Interviewer: The target is a bacterial nucleotidyltransferase domain-containing protein.

Target sequence: MKPDSPTIAELVQRIVAVANPVRIILFGSAAREEMTPDSDLDVLVVVPEGQHRRRTAGKIYMNLIGFGTPVDVVVATEDDLQRYGDNFSLVYYPVLREGKEVYAAS

Starting nanobody, numbered sequentially: QVQLVESGGGLVQAGGSLRLSCAVSGRTSSIDDMGWFRQAPGKEREFVAGINWRDGSSYVADSAKGRFTISRDNAKNSVYLQMDSLKPEDTALYYCAAVRLTRGSSRYGLRAEYYWGQGTQVTVSS

Designer: All structures and binding effects here are computed predictions, not experimental findings.

Interviewer: In the first round, do G to A at position 35 and G to L at position 104 disrupt the predicted association?

Designer: Yes, it is weakened, so the starting design stays. In CDR1, A35 rests against target M62, which glycine only grazed. In CDR3, L104 finds no stable partner, and neighboring S105 loses its hydrogen bond to target D72. Either glycine may offer room or flexibility that the binder needs.

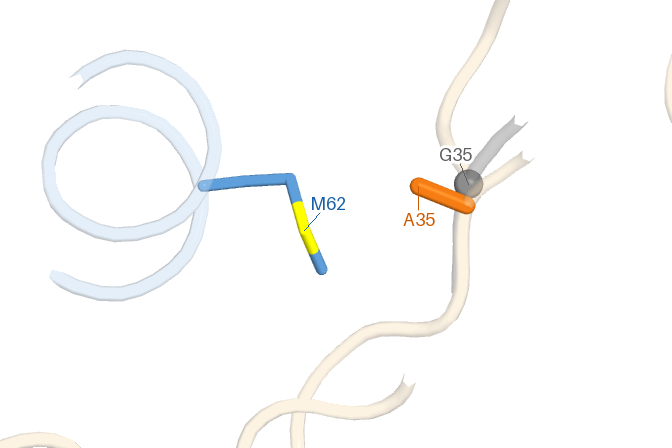
G to A at position 35 beside target M62, with the old side chain gray, the new one orange and target residues blue. Here and below, any dashes link polar atoms that lie close in one sampled model; the discussion ignores those that don't recur across predictions.

Interviewer: How does modelled binding shift with D to E at position 55 and L to Y at position 110?

Designer: It shifts upward, and this becomes the best design so far. In CDR2, E55 still lies against target R55, though without the salt bridge. In CDR3, Y110 keeps leucine's backbone hydrogen bonds to target Y61 and V73 and adds packing against helix residues R54 and A57. The ring plausibly fills that space better, but neither substitution is tested alone.

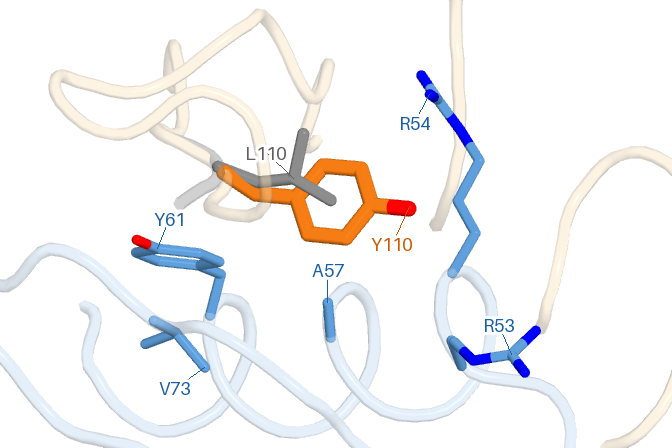
L to Y at position 110, with target R53, R54, A57, Y61 and V73.

Interviewer: Does predicted binding rise after D to S at position 32 and Y to A at position 110?

Designer: No, it falls. In CDR1, serine gives up the salt bridge to target R54. Alanine loses the tyrosine's packing and backbone hydrogen bonds, and binder L101 slips off target R54 and A57. Both substitutions thus loosen contact with the same helix.

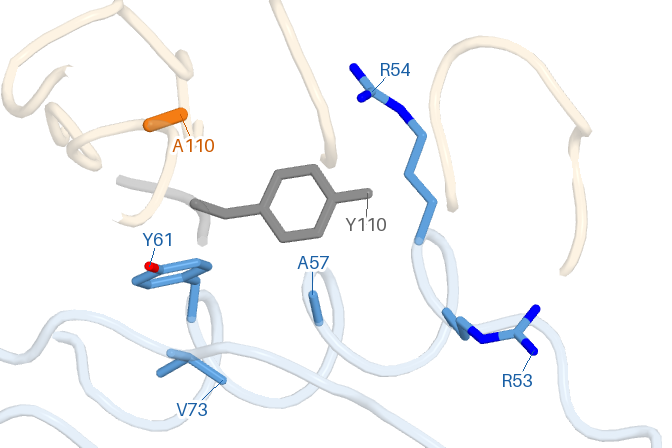
Y to A at position 110, with target R53, R54, A57, Y61 and V73.

Interviewer: With Y to T at position 108, is modelled binding tightened or loosened?

Designer: Seemingly neither, so tyrosine stays. Its ring sits on target L90 and V91, while threonine only brushes V74 and V91. That hydrophobic contact appears to contribute little.

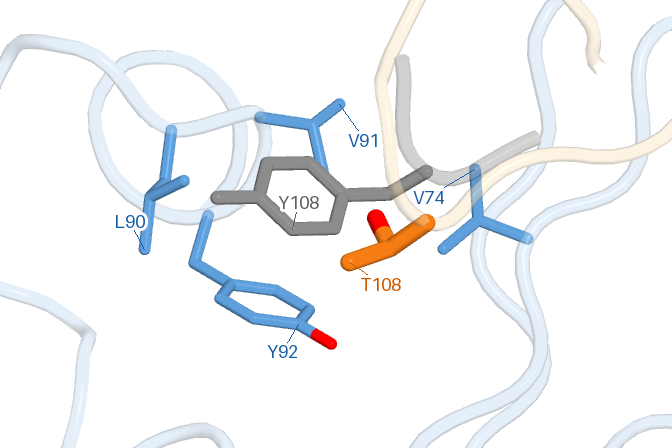
Y to T at position 108, with target V74, L90, V91 and Y92.

Interviewer: Does R to D at position 54 bring stronger predicted binding than the best design so far?

Designer: No, it roughly matches it and isn't kept. This CDR2 arginine lies near the target's own R54, so replacing it removes a like-charge pairing. But aspartate makes no lasting contact, and binder R111 stops packing against target D72, which may offset any relief.

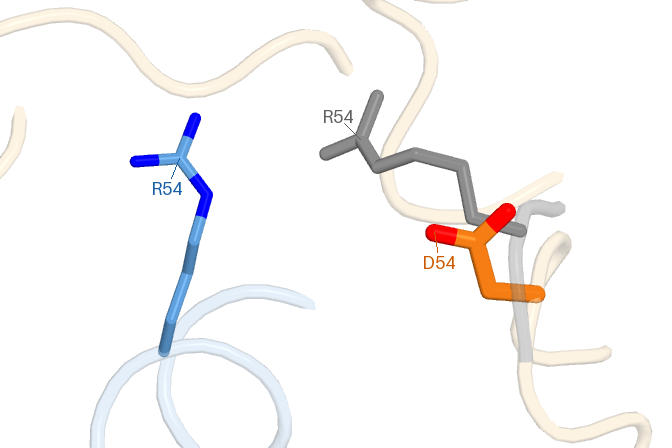
R to D at binder position 54, with target R54.

Interviewer: Do L to I at position 101 and Y to S at position 110 disrupt the modelled association?

Designer: Yes, it is weakened. In CDR3, isoleucine keeps most of leucine's contacts but loses target G58. Serine retains the backbone bonds and adds hydrogen bonds to target Y61 and V73, yet gives up packing on R54 and A57. The polar additions apparently don't make up for the lost packing.

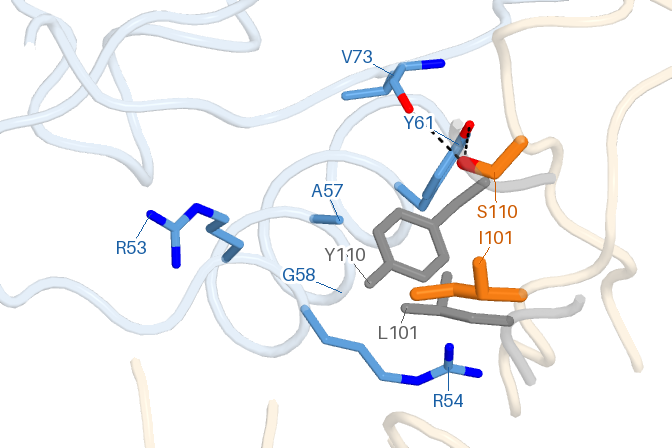
Y to S at position 110 and L to I at position 101, with target R53, R54, A57, G58, Y61 and V73.

Interviewer: Which way does predicted binding move with N to K at position 52 and Y to V at position 110?

Designer: Sharply downward. In CDR2, lysine lies against target R55, which asparagine only skimmed, bringing positive charges together. Valine keeps the backbone bonds and touches target Y61 but no longer reaches R54 or A57. Repulsion and lost packing could both contribute.

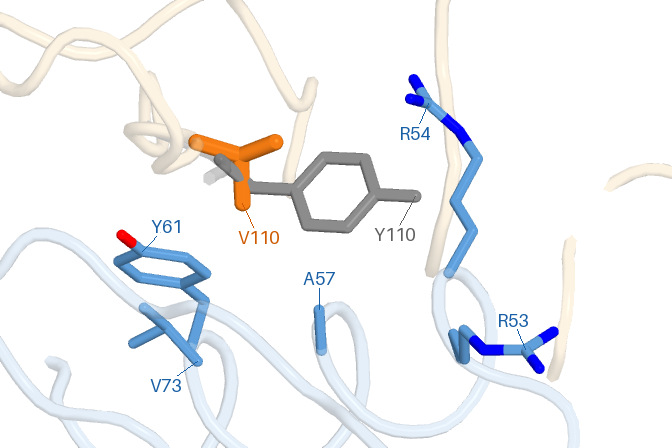
Y to V at position 110, with target R53, R54, A57, Y61 and V73.

Interviewer: Tell me whether computed binding rises after L to M at position 101 and Y to F at position 108.

Designer: No, it falls. Methionine reproduces leucine's contacts with target R54, A57, G58 and Y61, while phenylalanine keeps target L90 and trades V91 for Y92. Such similar contacts don't explain the decline.

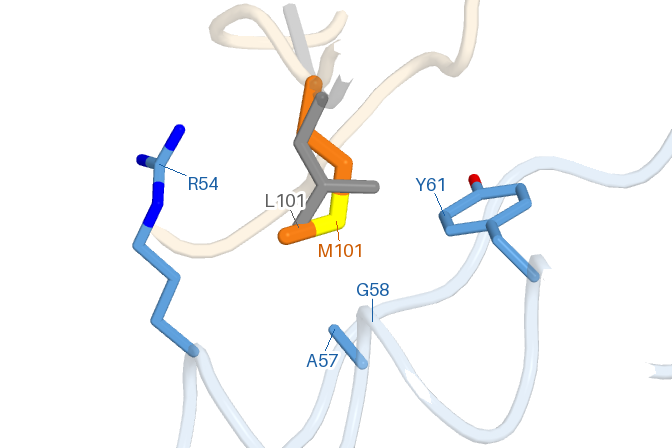
L to M at position 101, with target R54, A57, G58 and Y61.

Interviewer: Do D to T at position 32 and Y to A at position 110 tighten or loosen predicted binding?

Designer: They loosen it greatly. The salt bridge to target R54 disappears, and alanine again forfeits the tyrosine's packing and hydrogen bonds. Binder E55 and L101 also lose packing along the helix. The earlier serine version suffers less, suggesting that threonine fits position 32 more poorly, at least alongside A110.

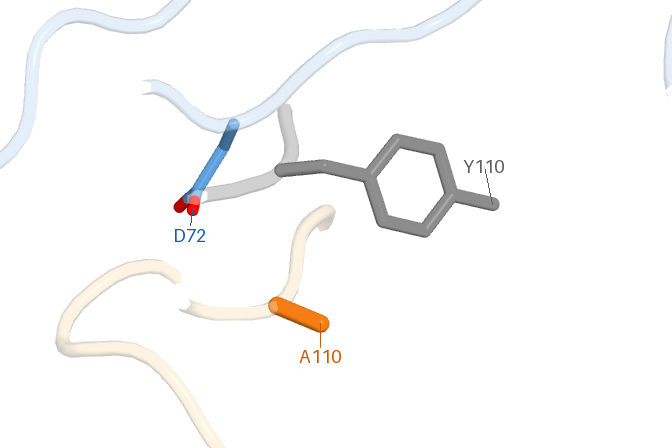
Y to A at position 110, with the old binder laid onto the new pose and target D72 drawn.

Interviewer: Does M to V at position 34 give stronger modelled binding than the best design so far?

Designer: Yes, and it is carried forward. Both residues make only glancing contact with target M62, so the contacts don't account for the gain. This position usually points into a nanobody's core, and valine might influence how CDR1 sits.

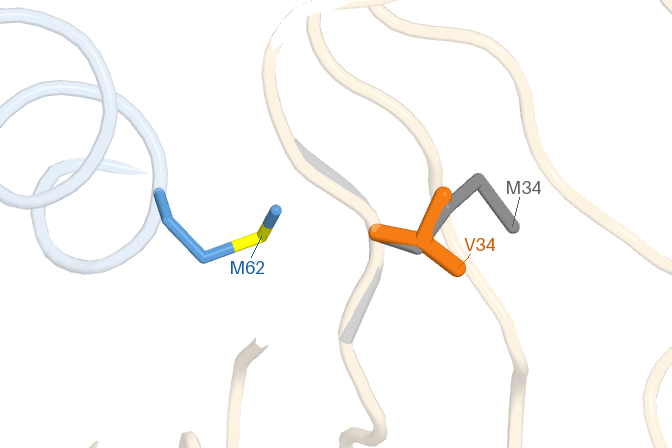
M to V at position 34, with target M62.

Interviewer: Is the predicted association disrupted by D to E at position 32 and Y to S at position 59?

Designer: Yes, severely. Glutamate preserves the salt bridge to target R54 and adds packing there. In CDR2, however, Y59 covers target V18, K59 and M62, and serine holds none of them. Losing the ring is the likelier cause, though the pair leaves that uncertain.

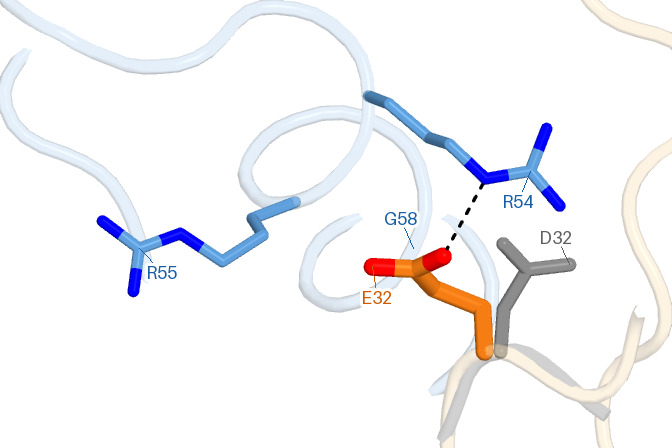
D to E at position 32, with target R54, R55 and G58.

Interviewer: How does modelled binding shift, if at all, with Y to K at position 59?

Designer: It shifts far downward. Lysine still touches target V18 and hydrogen bonds to the backbone of A17, but leaves target K59 and M62. This single substitution suggests that a slender, positive side chain cannot replace a broad ring beside the target's own lysine.

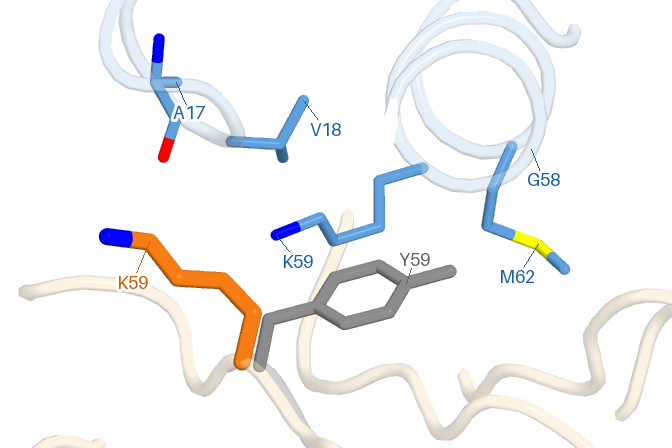
Y to K at position 59, with target A17, V18, G58, K59 and M62.

Interviewer: Does predicted binding rise after S to R at position 105 and Y to V at position 114?

Designer: Yes, it rises, giving a new best design so far. In CDR3, S105 has no persistent contact by now, whereas arginine forms salt bridges with target D40, D42 and D72, plus a backbone hydrogen bond to D72. V114 keeps target I65 but releases Y61, against which binder Y110 now packs. Matching the acidic cluster is the likely benefit, although valine may share the credit.

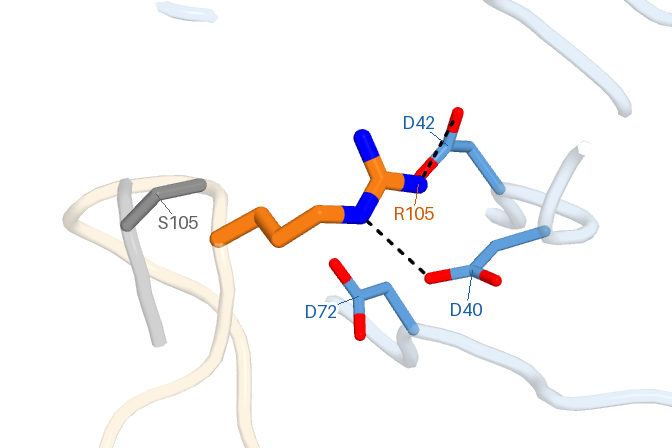
S to R at position 105, with target D40, D42 and D72.

Interviewer: With L to D at position 101, is computed binding tighter or looser?

Designer: Much looser, and no reliable bound arrangement emerges. Leucine nestles against target R54, A57, G58 and Y61. Burying a carboxylate on that largely nonpolar surface would probably be costly, even with an arginine nearby.

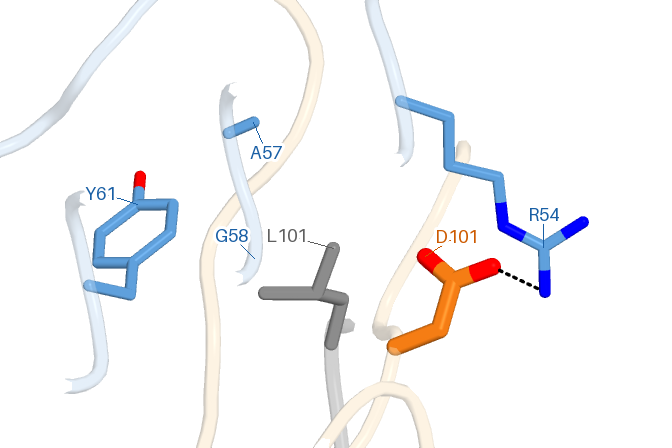
L to D at position 101, with target R54, A57, G58 and Y61.

Interviewer: Do D to E at position 32 and R to Y at position 111 strengthen predicted binding over the best design so far?

Designer: No, it weakens. Glutamate again keeps the bridge to target R54. In CDR3, tyrosine abandons arginine's salt bridges to target D40 and D72 and finds nothing in return, while binder L101 loses target G58. The missing positive charge seems the likeliest reason.

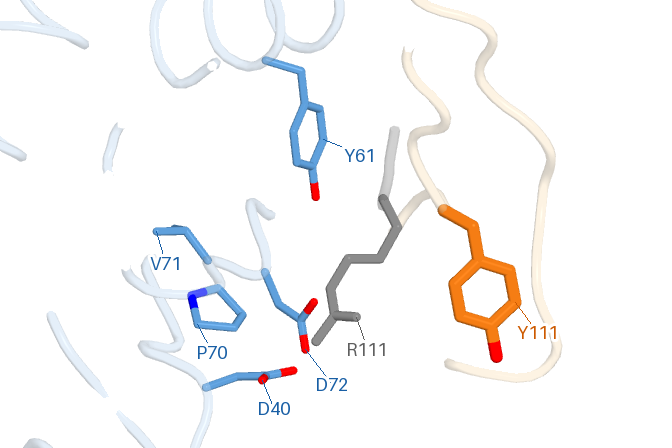
R to Y at position 111, with target D40, Y61, P70, V71 and D72.

Interviewer: Do G to Q at position 35 and Y to F at position 110 disrupt the modelled association?

Designer: Yes, drastically, leaving no trustworthy pose from which to read contacts. Phenylalanine removes only the hydroxyl of the ring lying against target R54, A57 and Y61, while glutamine adds bulk near target M62. I suspect crowding at position 35, but can't clear the phenylalanine.

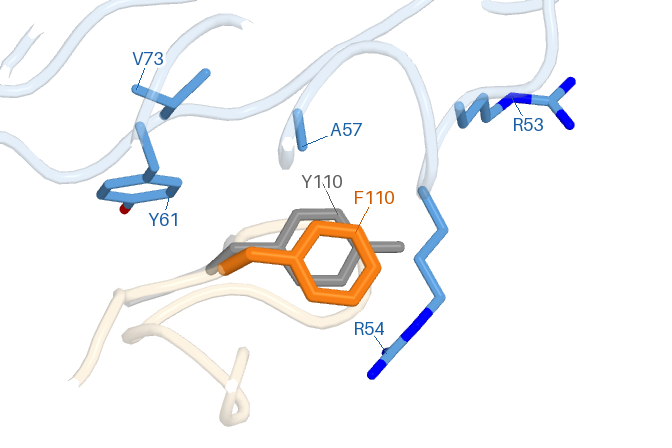
Y to F at position 110, with target R53, R54, A57, Y61 and V73.

Interviewer: Where does predicted binding go with Y to F at position 59?

Designer: Downward. Phenylalanine stays on target K59 and M62 but loses V18. The ring seems to do part of the work, with tyrosine's hydroxyl perhaps extending its reach.

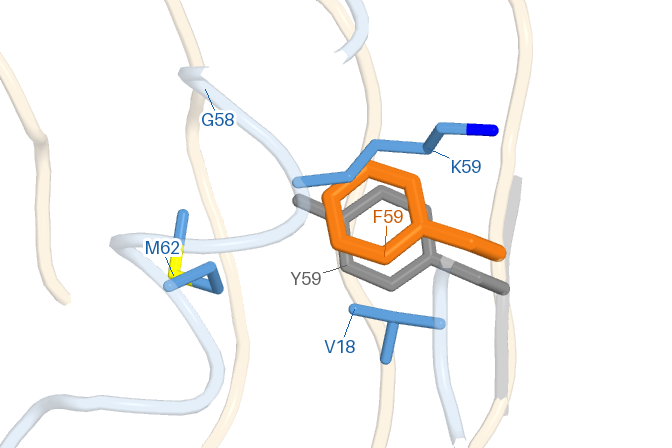
Y to F at position 59, with target V18, G58, K59 and M62.

Interviewer: Does computed binding rise after D to W at position 33 and G to N at position 35?

Designer: No, it falls steeply, and the complex can't be placed with confidence. Binder D33 sits against target G58, and G35 near M62. Larger side chains may not fit so close to the helix, though their separate effects are unknown.

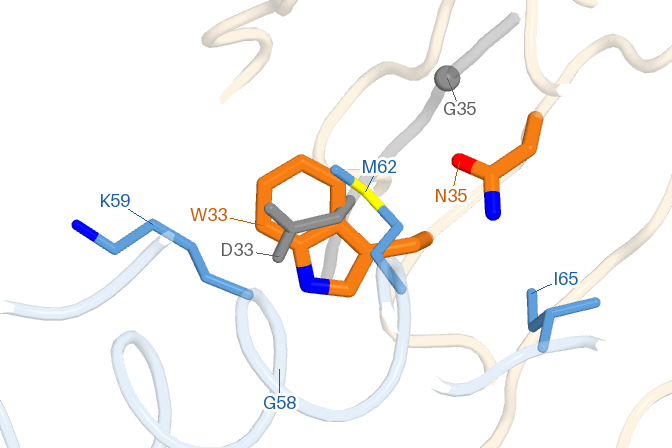
D to W at position 33 and G to N at position 35, with target G58, K59, M62 and I65.

Interviewer: Which design comes out best overall?

Designer: The one carrying M to V at position 34, D to E at 55, S to R at 105, L to Y at 110 and Y to V at 114. It is predicted to bind far better than the start, with a confidently modelled interface in which E55 does form a salt bridge to target R55.

Final sequence: QVQLVESGGGLVQAGGSLRLSCAVSGRTSSIDDVGWFRQAPGKEREFVAGINWREGSSYVADSAKGRFTISRDNAKNSVYLQMDSLKPEDTALYYCAAVRLTRGRSRYGYRAEVYWGQGTQVTVSS

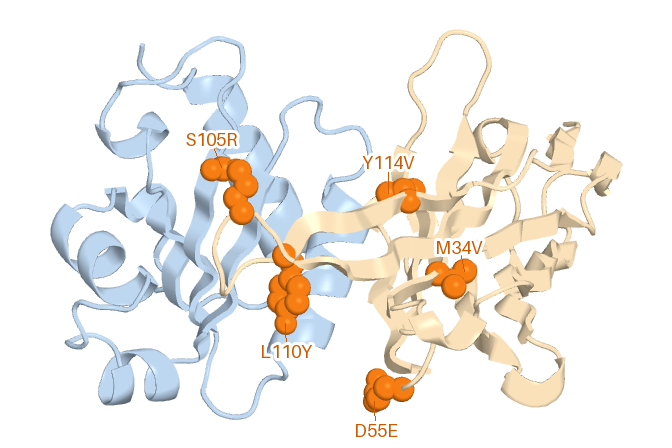
The whole final complex, with the target pale blue, the binder pale orange and side chains that differ from the start as orange spheres.

Interviewer: What does this target want from a binder?

Designer: The predictions favor close packing along the target helix from R54 to M62, supplied by leucine at binder position 101 and tyrosines at 59 and 110, with the backbone of 110 bonded to target Y61 and V73. Binder framework residues F37, F47 and W116 cover the stretch from target M62 to I65, and valine is favored at binder position 34.

They also favor complementary charges: acidic binder residues at 32 and 55 facing target R54 and R55, and arginines at 105 and 111 facing the acidic patch around D40 and D72. Position 108 tolerates threonine. Avoid aspartate at 101 and lysine at 59. Smaller residues at 110 and anything larger than glycine at 35 also look risky, though that evidence comes from paired substitutions.